Mutating a minibinder against a Devosia SleB domain protein

The target was a cell wall hydrolase SleB domain-containing protein from Devosia, possibly a single domain of it, and the starting design was a three-helix minibinder of 82 residues. All structures and outcomes here were computed from predicted complexes, and none was measured.

Target sequence: MTPDLLAAYVASGYQPTAKRAEVANAERDCLAQAIYHEARGESAAGQLAVANVIVNRARSSKYPSSLCGVIYQGAKNGRYRCQFTFACDGRDDAPGERQAWARSMALAKDVYAEYATGEEIGAVPDNALFYHTTNVRPSWAYTYSRVAEVGSHIFYAPN

Starting design: SDEDLIEQVKDFIALMYLKIMKKIKKIKSREELEKFIEKMKKRSSKFFDNMEERMESEESKKLVKEYKEVMLEFLDELLKEQ

A model of the two together, with the target as the first chain:
């Protein structure tokens, strides 16, 4: 595709196919589910920081290339190996708190828009790939660089 | 699959083009334009390099490299027009 063809394609009114629109909707929903289950009790800044890690993973070649792929990584290998417990716990993952879900969905929509165009999310560094809550001290934390603390979460990047 | 990854690349190109053209209308100085274009080149290069690394076939890697060059050339041309 040449530069002139690219410009003509987009100037003609880019419209994603129904399949691509369904993918985008699924990606937003996966992100909202992760925010809801991982961070619904956090401030907006804390929720954004958790979402930023998910985006950072999707942009790293060491992880699946989609948000849904990152969030459900390991789900087919059983609950023990999931990156996000809610994805594999075998329970009904439908949100039970309507207001918290609405906030998670609104944030997911905004984050997805920035993700889709390569924009920096800005809540944590772009290399932040791990986090834990401040009330635990996982052994893996000593092997990574601490790069942020937002709300109840501490964030880490590989060395 | 490489096919799914290529569809992501096409989506990125279209969305980035629209975003760039919208923001350029608001840029009033040459200095501001240069900074914006350099940021877009860096952002695009990171995306294309990551997608190339993920591709399994050499033909898919070659195609993504071509898309990268087309995007970077487009950005350079926007800079020359002012």
């Amino acid at each position: 595709m040449t530069p002139d063809l690219l410009a003509a394609y987009v100037a003609s009114g880019y419209q994603p196919t129904a399949k691509r629109a369904e993918v985008a909707n699924a990606e937003r929903d996966c992100l909202a589910q992760a925010i809801y289950h991982e961070a619904r009790g956090e401030s907006a800044a804390g929720q954004l920081a958790v979402a930023n890690v998910i985006v950072n993973r999707a942009r790293s070649s060491k992880y699946p290339s989609s948000l849904c792929g990152v969030i459900y990584q390991g789900a087919k290998n059983g609950r023990y190996r999931c990156q996000f417990t809610f994805a594999c716990d075998g329970r009904d993952d439908a949100p039970g708190e309507r207001q918290a879900w609405a906030r998670s969905m609104a944030l997911a929509k905004d984050v997805y828009a920035e993700y889709a165009t390569g924009e920096e999310i800005g809540a944590v560094p772009d290399n932040a790939l791990f986090y834990h809550t401040t009330n635990v001290r996982p052994s893996w934390a000593y092997t990574y660089s601490r790069v942020a603390e937002v709300g109840s979460h501490i964030f880490y990047a590989p060395n | 699959s490489d096919e799914d990854l290529i569809e992501q690349v096409k989506d990125f190109i279209a969305l980035m083009y629209l975003k760039i053209m919208k923001k350029i209308k608001k840029i009033k100085s040459r200095e501001e334009l240069e900074k914006f274009i350099e940021k877009m080149k860096k952002r695009s290069s990171k995306f294309f390099d990551n997608m190339e690394e993920r591709m399994e076939s050499e033909e898919s890697k070659k195609l993504v490299k071509e898309y990268k060059e087309v995007m970077l050339e487009f950005l350079d041309e926007l800079l020359k027009e002012q």

The binder's first helix lay along the target's N-terminal region, with I13 against target L6, Y17 against A7 and V10, and D11 reaching Y14 and R20. From the same helix, F12, M16 and K19 met target T117. The second helix ran past target loops, placing R43 at G118 and E119, K46 at D126, and E53 and R54 around S61. On the third helix, V70 and E73 touched the target's N-terminal end.

Each design was made from, and compared with, the best one so far, called the parent sequence. Mutations always refer to the binder.

1. Variant E53D behaved in the prediction as a binder equivalent to the parent sequence. On the second helix, E53 had rested against target S61 and hydrogen-bonded to it, and the shorter aspartate did both as well. Either acid apparently reached the serine. E53 was kept.

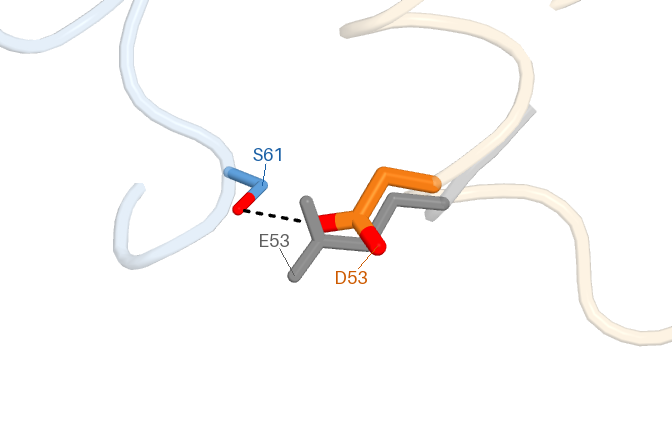
E53D beside target S61, with the old side chain in gray, the new one in orange and the target's residues in blue. Only one of the repeated predictions is pictured each time, with dashes for its possible hydrogen bonds; a bond that most other predictions lack is treated as absent in the text.

2. The binder bearing Y17H+N50D was predicted to stick to the target far worse than the parent sequence. Y17 had covered target A7 and V10, while N50, on the second helix, only grazed R59, S60 and S61. The mutant could not be placed reliably, so its contacts were unknown. Histidine may have been too small and polar for the hydrophobic patch, or aspartate unwelcome beside the loop. Both mutations were dropped.

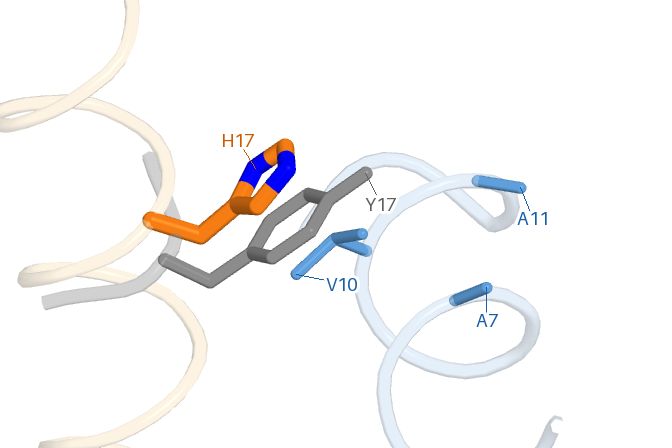
Y17H with target A7, V10 and A11.

3. K46E, in the second helix, disfavored binding in the model. The lysine had formed a salt bridge with target D126, whereas the glutamate made no lasting contact. Elsewhere, binder K39 gained a salt bridge to target E119 and K19 settled against the same residue. These gains apparently did not offset putting a negative charge near an aspartate, and K46 stayed.

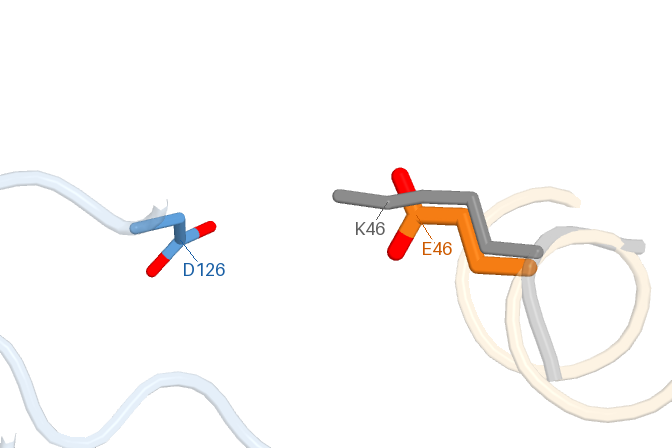
K46E with target D126.

4. Given R54L, the model expected greatly diminished binding. R54 had hydrogen-bonded to the backbone of target A58, S60 and Y63 while lying against S61 and S65. No dependable placement emerged for the mutant. A leucine side chain cannot donate hydrogen bonds, so the likely cause was the loss of the arginine's hold on the loop's carbonyl oxygens. R54 was retained.

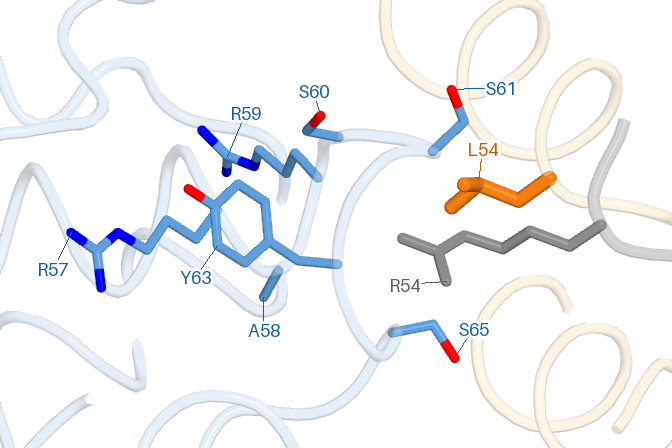
R54L with the target segment around A58, S60, S61, Y63 and S65.

5. For E7A+F12Y, the predicted binding verdict was strongly unfavorable. Both sites lay on the first helix, where E7 had only brushed target R20 and F12 had rested on T117. The mutant's position on the target was too uncertain to read contacts from. The added hydroxyl may have crowded the site, or removing the acid may have weakened attraction to R20, but the pair could not be separated. Neither was kept.

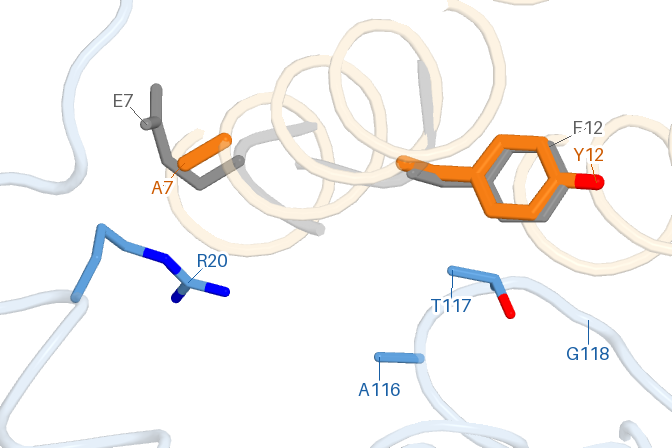
E7A+F12Y with target R20, A116, T117 and G118.

6. F12Q+K19R was computed to be a strongly affinity-reducing change. F12 and K19 had both leaned on target T117, and K19 had also hydrogen-bonded to it and formed a salt bridge with E119. Again the complex could not be modelled with confidence. Glutamine gave up the aromatic surface, while arginine kept the charge but changed its shape. Either could have been responsible, and both were discarded.

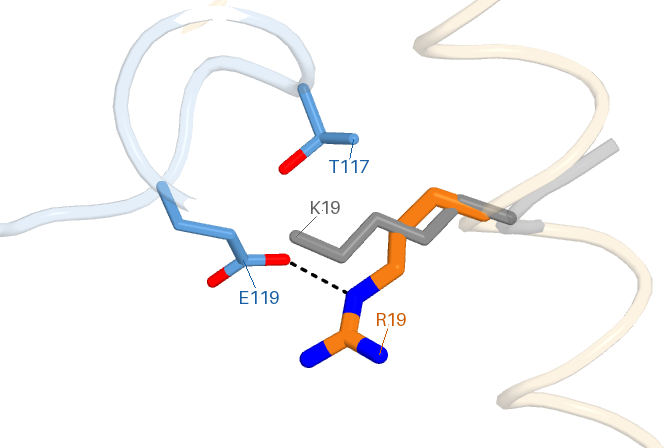
K19R with target T117 and E119.

7. Variant D11H+E73V behaved as a compromised binder in the prediction. H11 kept the hydrogen bond to target Y14 but merely lay against R20, where D11 had formed a salt bridge. On the third helix, V73 touched target P3 as E73 had. Binder Q8 also lost its hydrogen bond to target S65, while L15 gained contact with A116. The missing salt bridge was a plausible cause, though not an isolated one. The parent sequence stood.

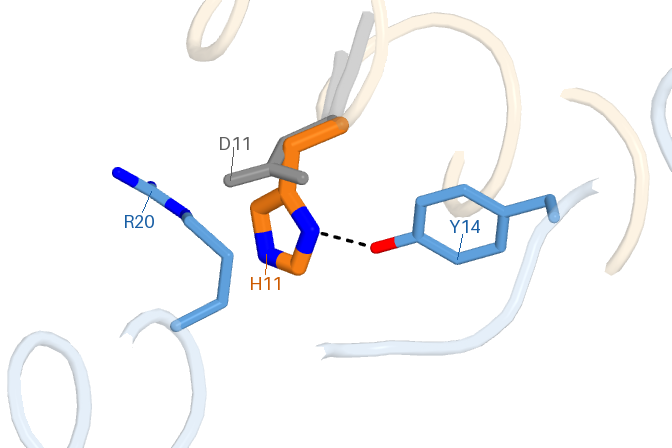
D11H with target Y14 and R20.

8. The binder bearing R43N was predicted to stick to the target better than the parent sequence. R43 had hydrogen-bonded to the backbone of target G118, lain against G118 and E119, and formed a salt bridge with E119. N43 only rested on G118, but binder K39 now paired with E119 and K19 pressed against it. The smaller residue may have left the lysines more room, although the same contacts had appeared with K46E and could not alone explain the gain. R43N entered the parent sequence.

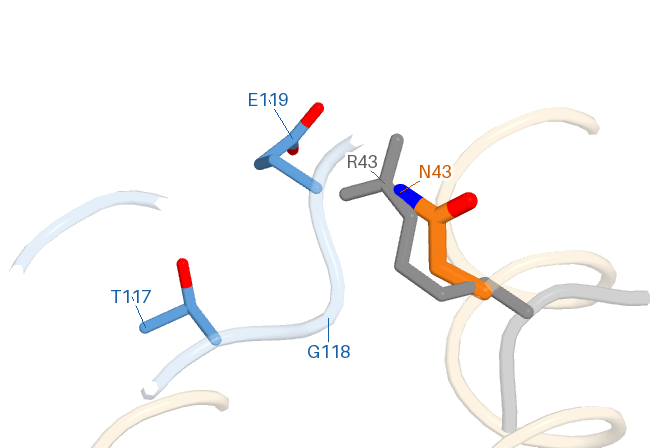
R43N with target T117, G118 and E119.

9. K10N, in the first helix, had a neutral influence on modelled binding. Neither lysine nor asparagine held a persistent contact with the target in this comparison, which probably explained why losing the charge mattered little. K10 remained.

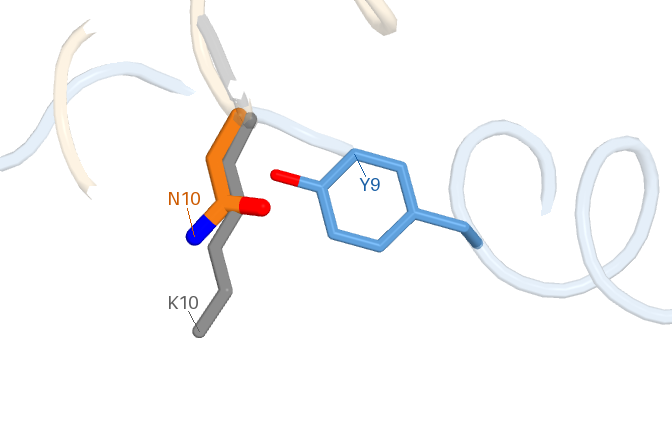
K10N near target Y9.

10. Given M16L+V70A, the model expected improved binding. M16 had lain against target T117, which L16 only skimmed. V70 had touched target M1, T2, P3 and L6, and A70 touched just M1. These reduced contacts did not explain the improvement. The helices may have seated more easily with shorter side chains, both of which suit a helix well, but neither mutation was tested alone. Both were carried forward alongside R43N.

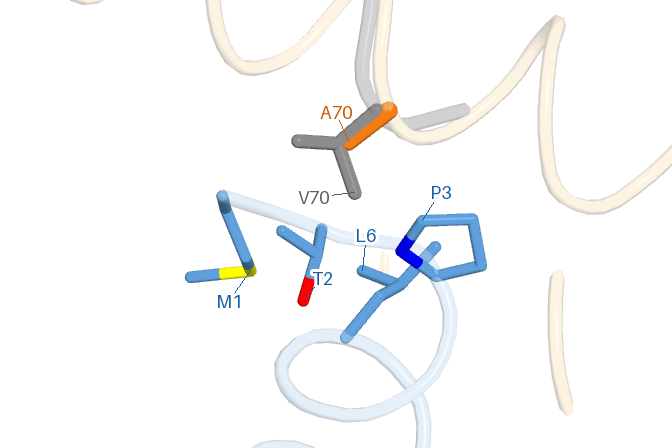
V70A with target M1, T2, P3 and L6.

11. For N43Q, the predicted binding verdict was neutral. The longer amide kept the contact with target G118, reached E119, and hydrogen-bonded to both E119 and the T117 backbone. Meanwhile binder D11 no longer lay snugly against target R20. As with arginine, extra polar contacts from position 43 brought no advantage, perhaps because they replaced bonds to water. N43 was kept.

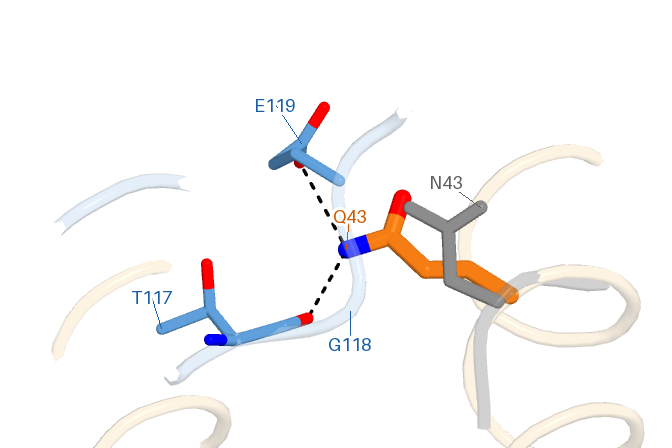
N43Q with target T117, G118 and E119.

12. E7D was computed to be an affinity-neutral change. In the current parent sequence E7 grazed target Y14, and D7 instead grazed R20, while binder D11 lost its close packing with R20. Position 7 seemed peripheral enough to accept either acid. E7 stayed.

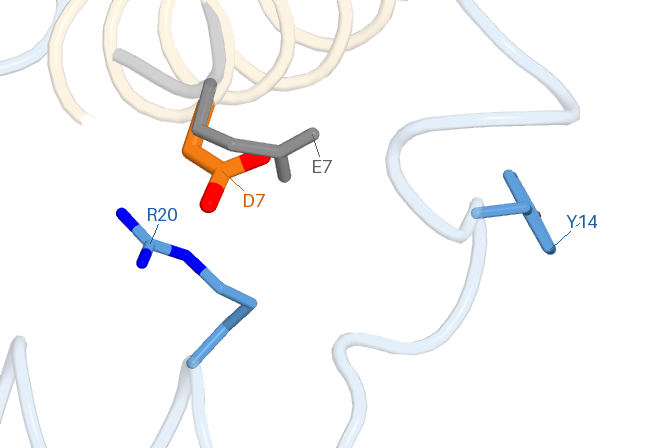
E7D with target Y14 and R20.

13. Variant Y17M+M55A behaved in the model as a weaker binder than the parent sequence. Y17 had covered target A7 and V10, whereas M17 shifted to L6 and V10. Position 55, in a binder loop, had no regular target contact with either residue, and binder Q8 gained a hydrogen bond to the target's S65 backbone. Methionine may have covered the patch less well than a ring, or M55A may have loosened the binder's own fold. Neither mutation was adopted.

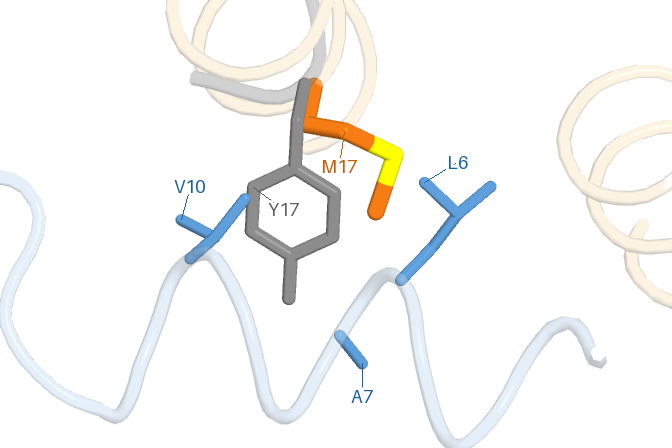
Y17M with target L6, A7 and V10.

14. The binder bearing A14V+Y17M was predicted to stick to the target about as well as the parent sequence. A14 had touched target Y14, and the larger V14 reached Y9 too. M17 no longer held onto A7 or V10, and binder D11 lost its hydrogen bond to target Y14. The valine may have compensated for the missing ring, or Y17M may have cost little and M55A caused the earlier decline. The parent sequence was unchanged.

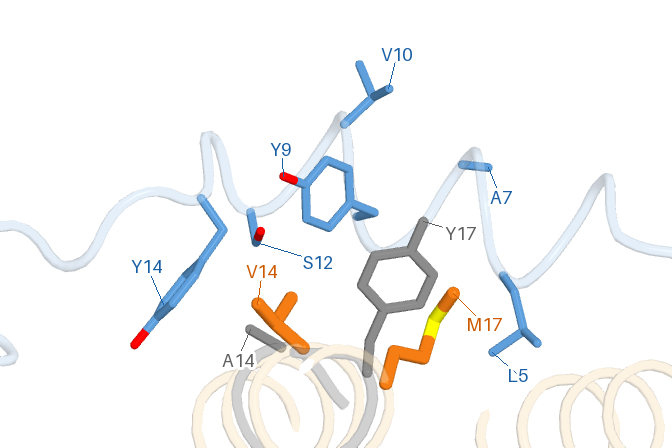
A14V+Y17M with target residues including A7, Y9, V10 and Y14.

15. R54K, in the second helix, strongly disfavored binding in the prediction. Lysine still lay against target S61 and S65 and hydrogen-bonded to the backbone of A58 and S60, but the bond to Y63 was gone. Binder N50 gained contact with target R59. Taken with R54L, this suggested that the loop needed more than bulk or positive charge, namely arginine's broad, flat array of hydrogen-bond donors. R54 was kept.

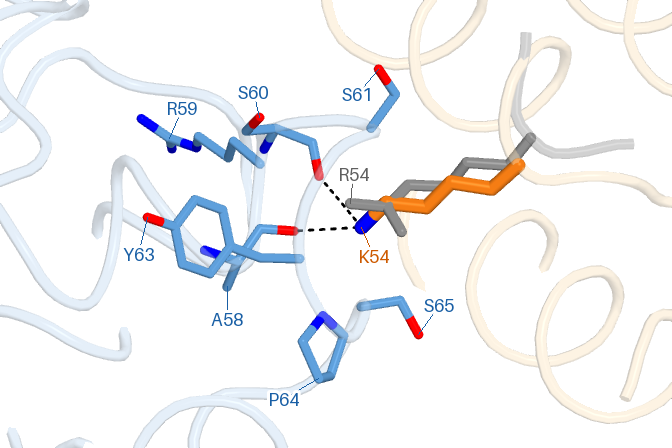
R54K with the target segment including A58, R59, S60, S61, Y63 and S65.

The best design overall carried M16L+R43N+V70A. It was predicted to bind far better than the starting design, and its interface was modelled with confidence.

Final design: SDEDLIEQVKDFIALLYLKIMKKIKKIKSREELEKFIEKMKKNSSKFFDNMEERMESEESKKLVKEYKEAMLEFLDELLKEQ

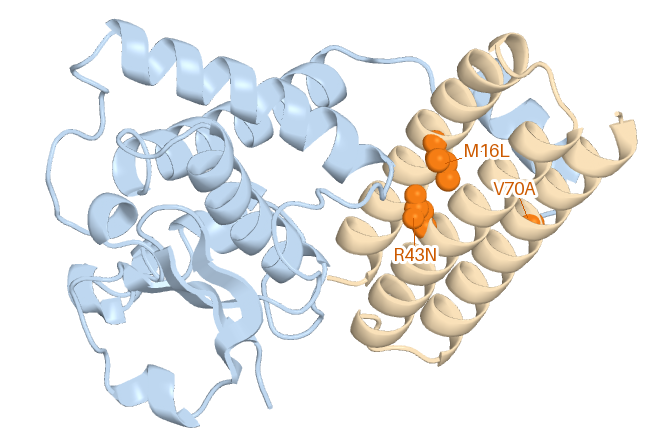
The final complex, with the target in pale blue, the binder in pale orange and the side chains at M16L, R43N and V70A as orange spheres.

The predictions favored, most clearly, arginine at binder position 54 to grip the backbone of target A58, S60 and Y63, with neither leucine nor lysine able to replace it. Beside it, either acid at 53 served target S61. They also favored positive charge toward the target's acidic residues, with K46 facing E120 and D126 and with K19 and K39 at E119, and they disfavored an acid at 46. At 43, an amide was preferred to arginine.

Along the first helix, the favored design kept D11 at target Y14 and R20, and F12 at T117. Designs altering D11, F12 or K19 fared worse, though always with another mutation present. Hydrophobic side chains covered the target's N-terminal region, with binder I13, M71 and F74 on L6 and Y17 on A7 and V10. Tyrosine was the safest choice at 17, since methionine held level only alongside A14V and histidine appeared only in a much poorer design. The predictions tolerated E7D and K10N and favored L16 and A70 as a pair, so adding bulk or contacts for their own sake was not what this target appeared to reward.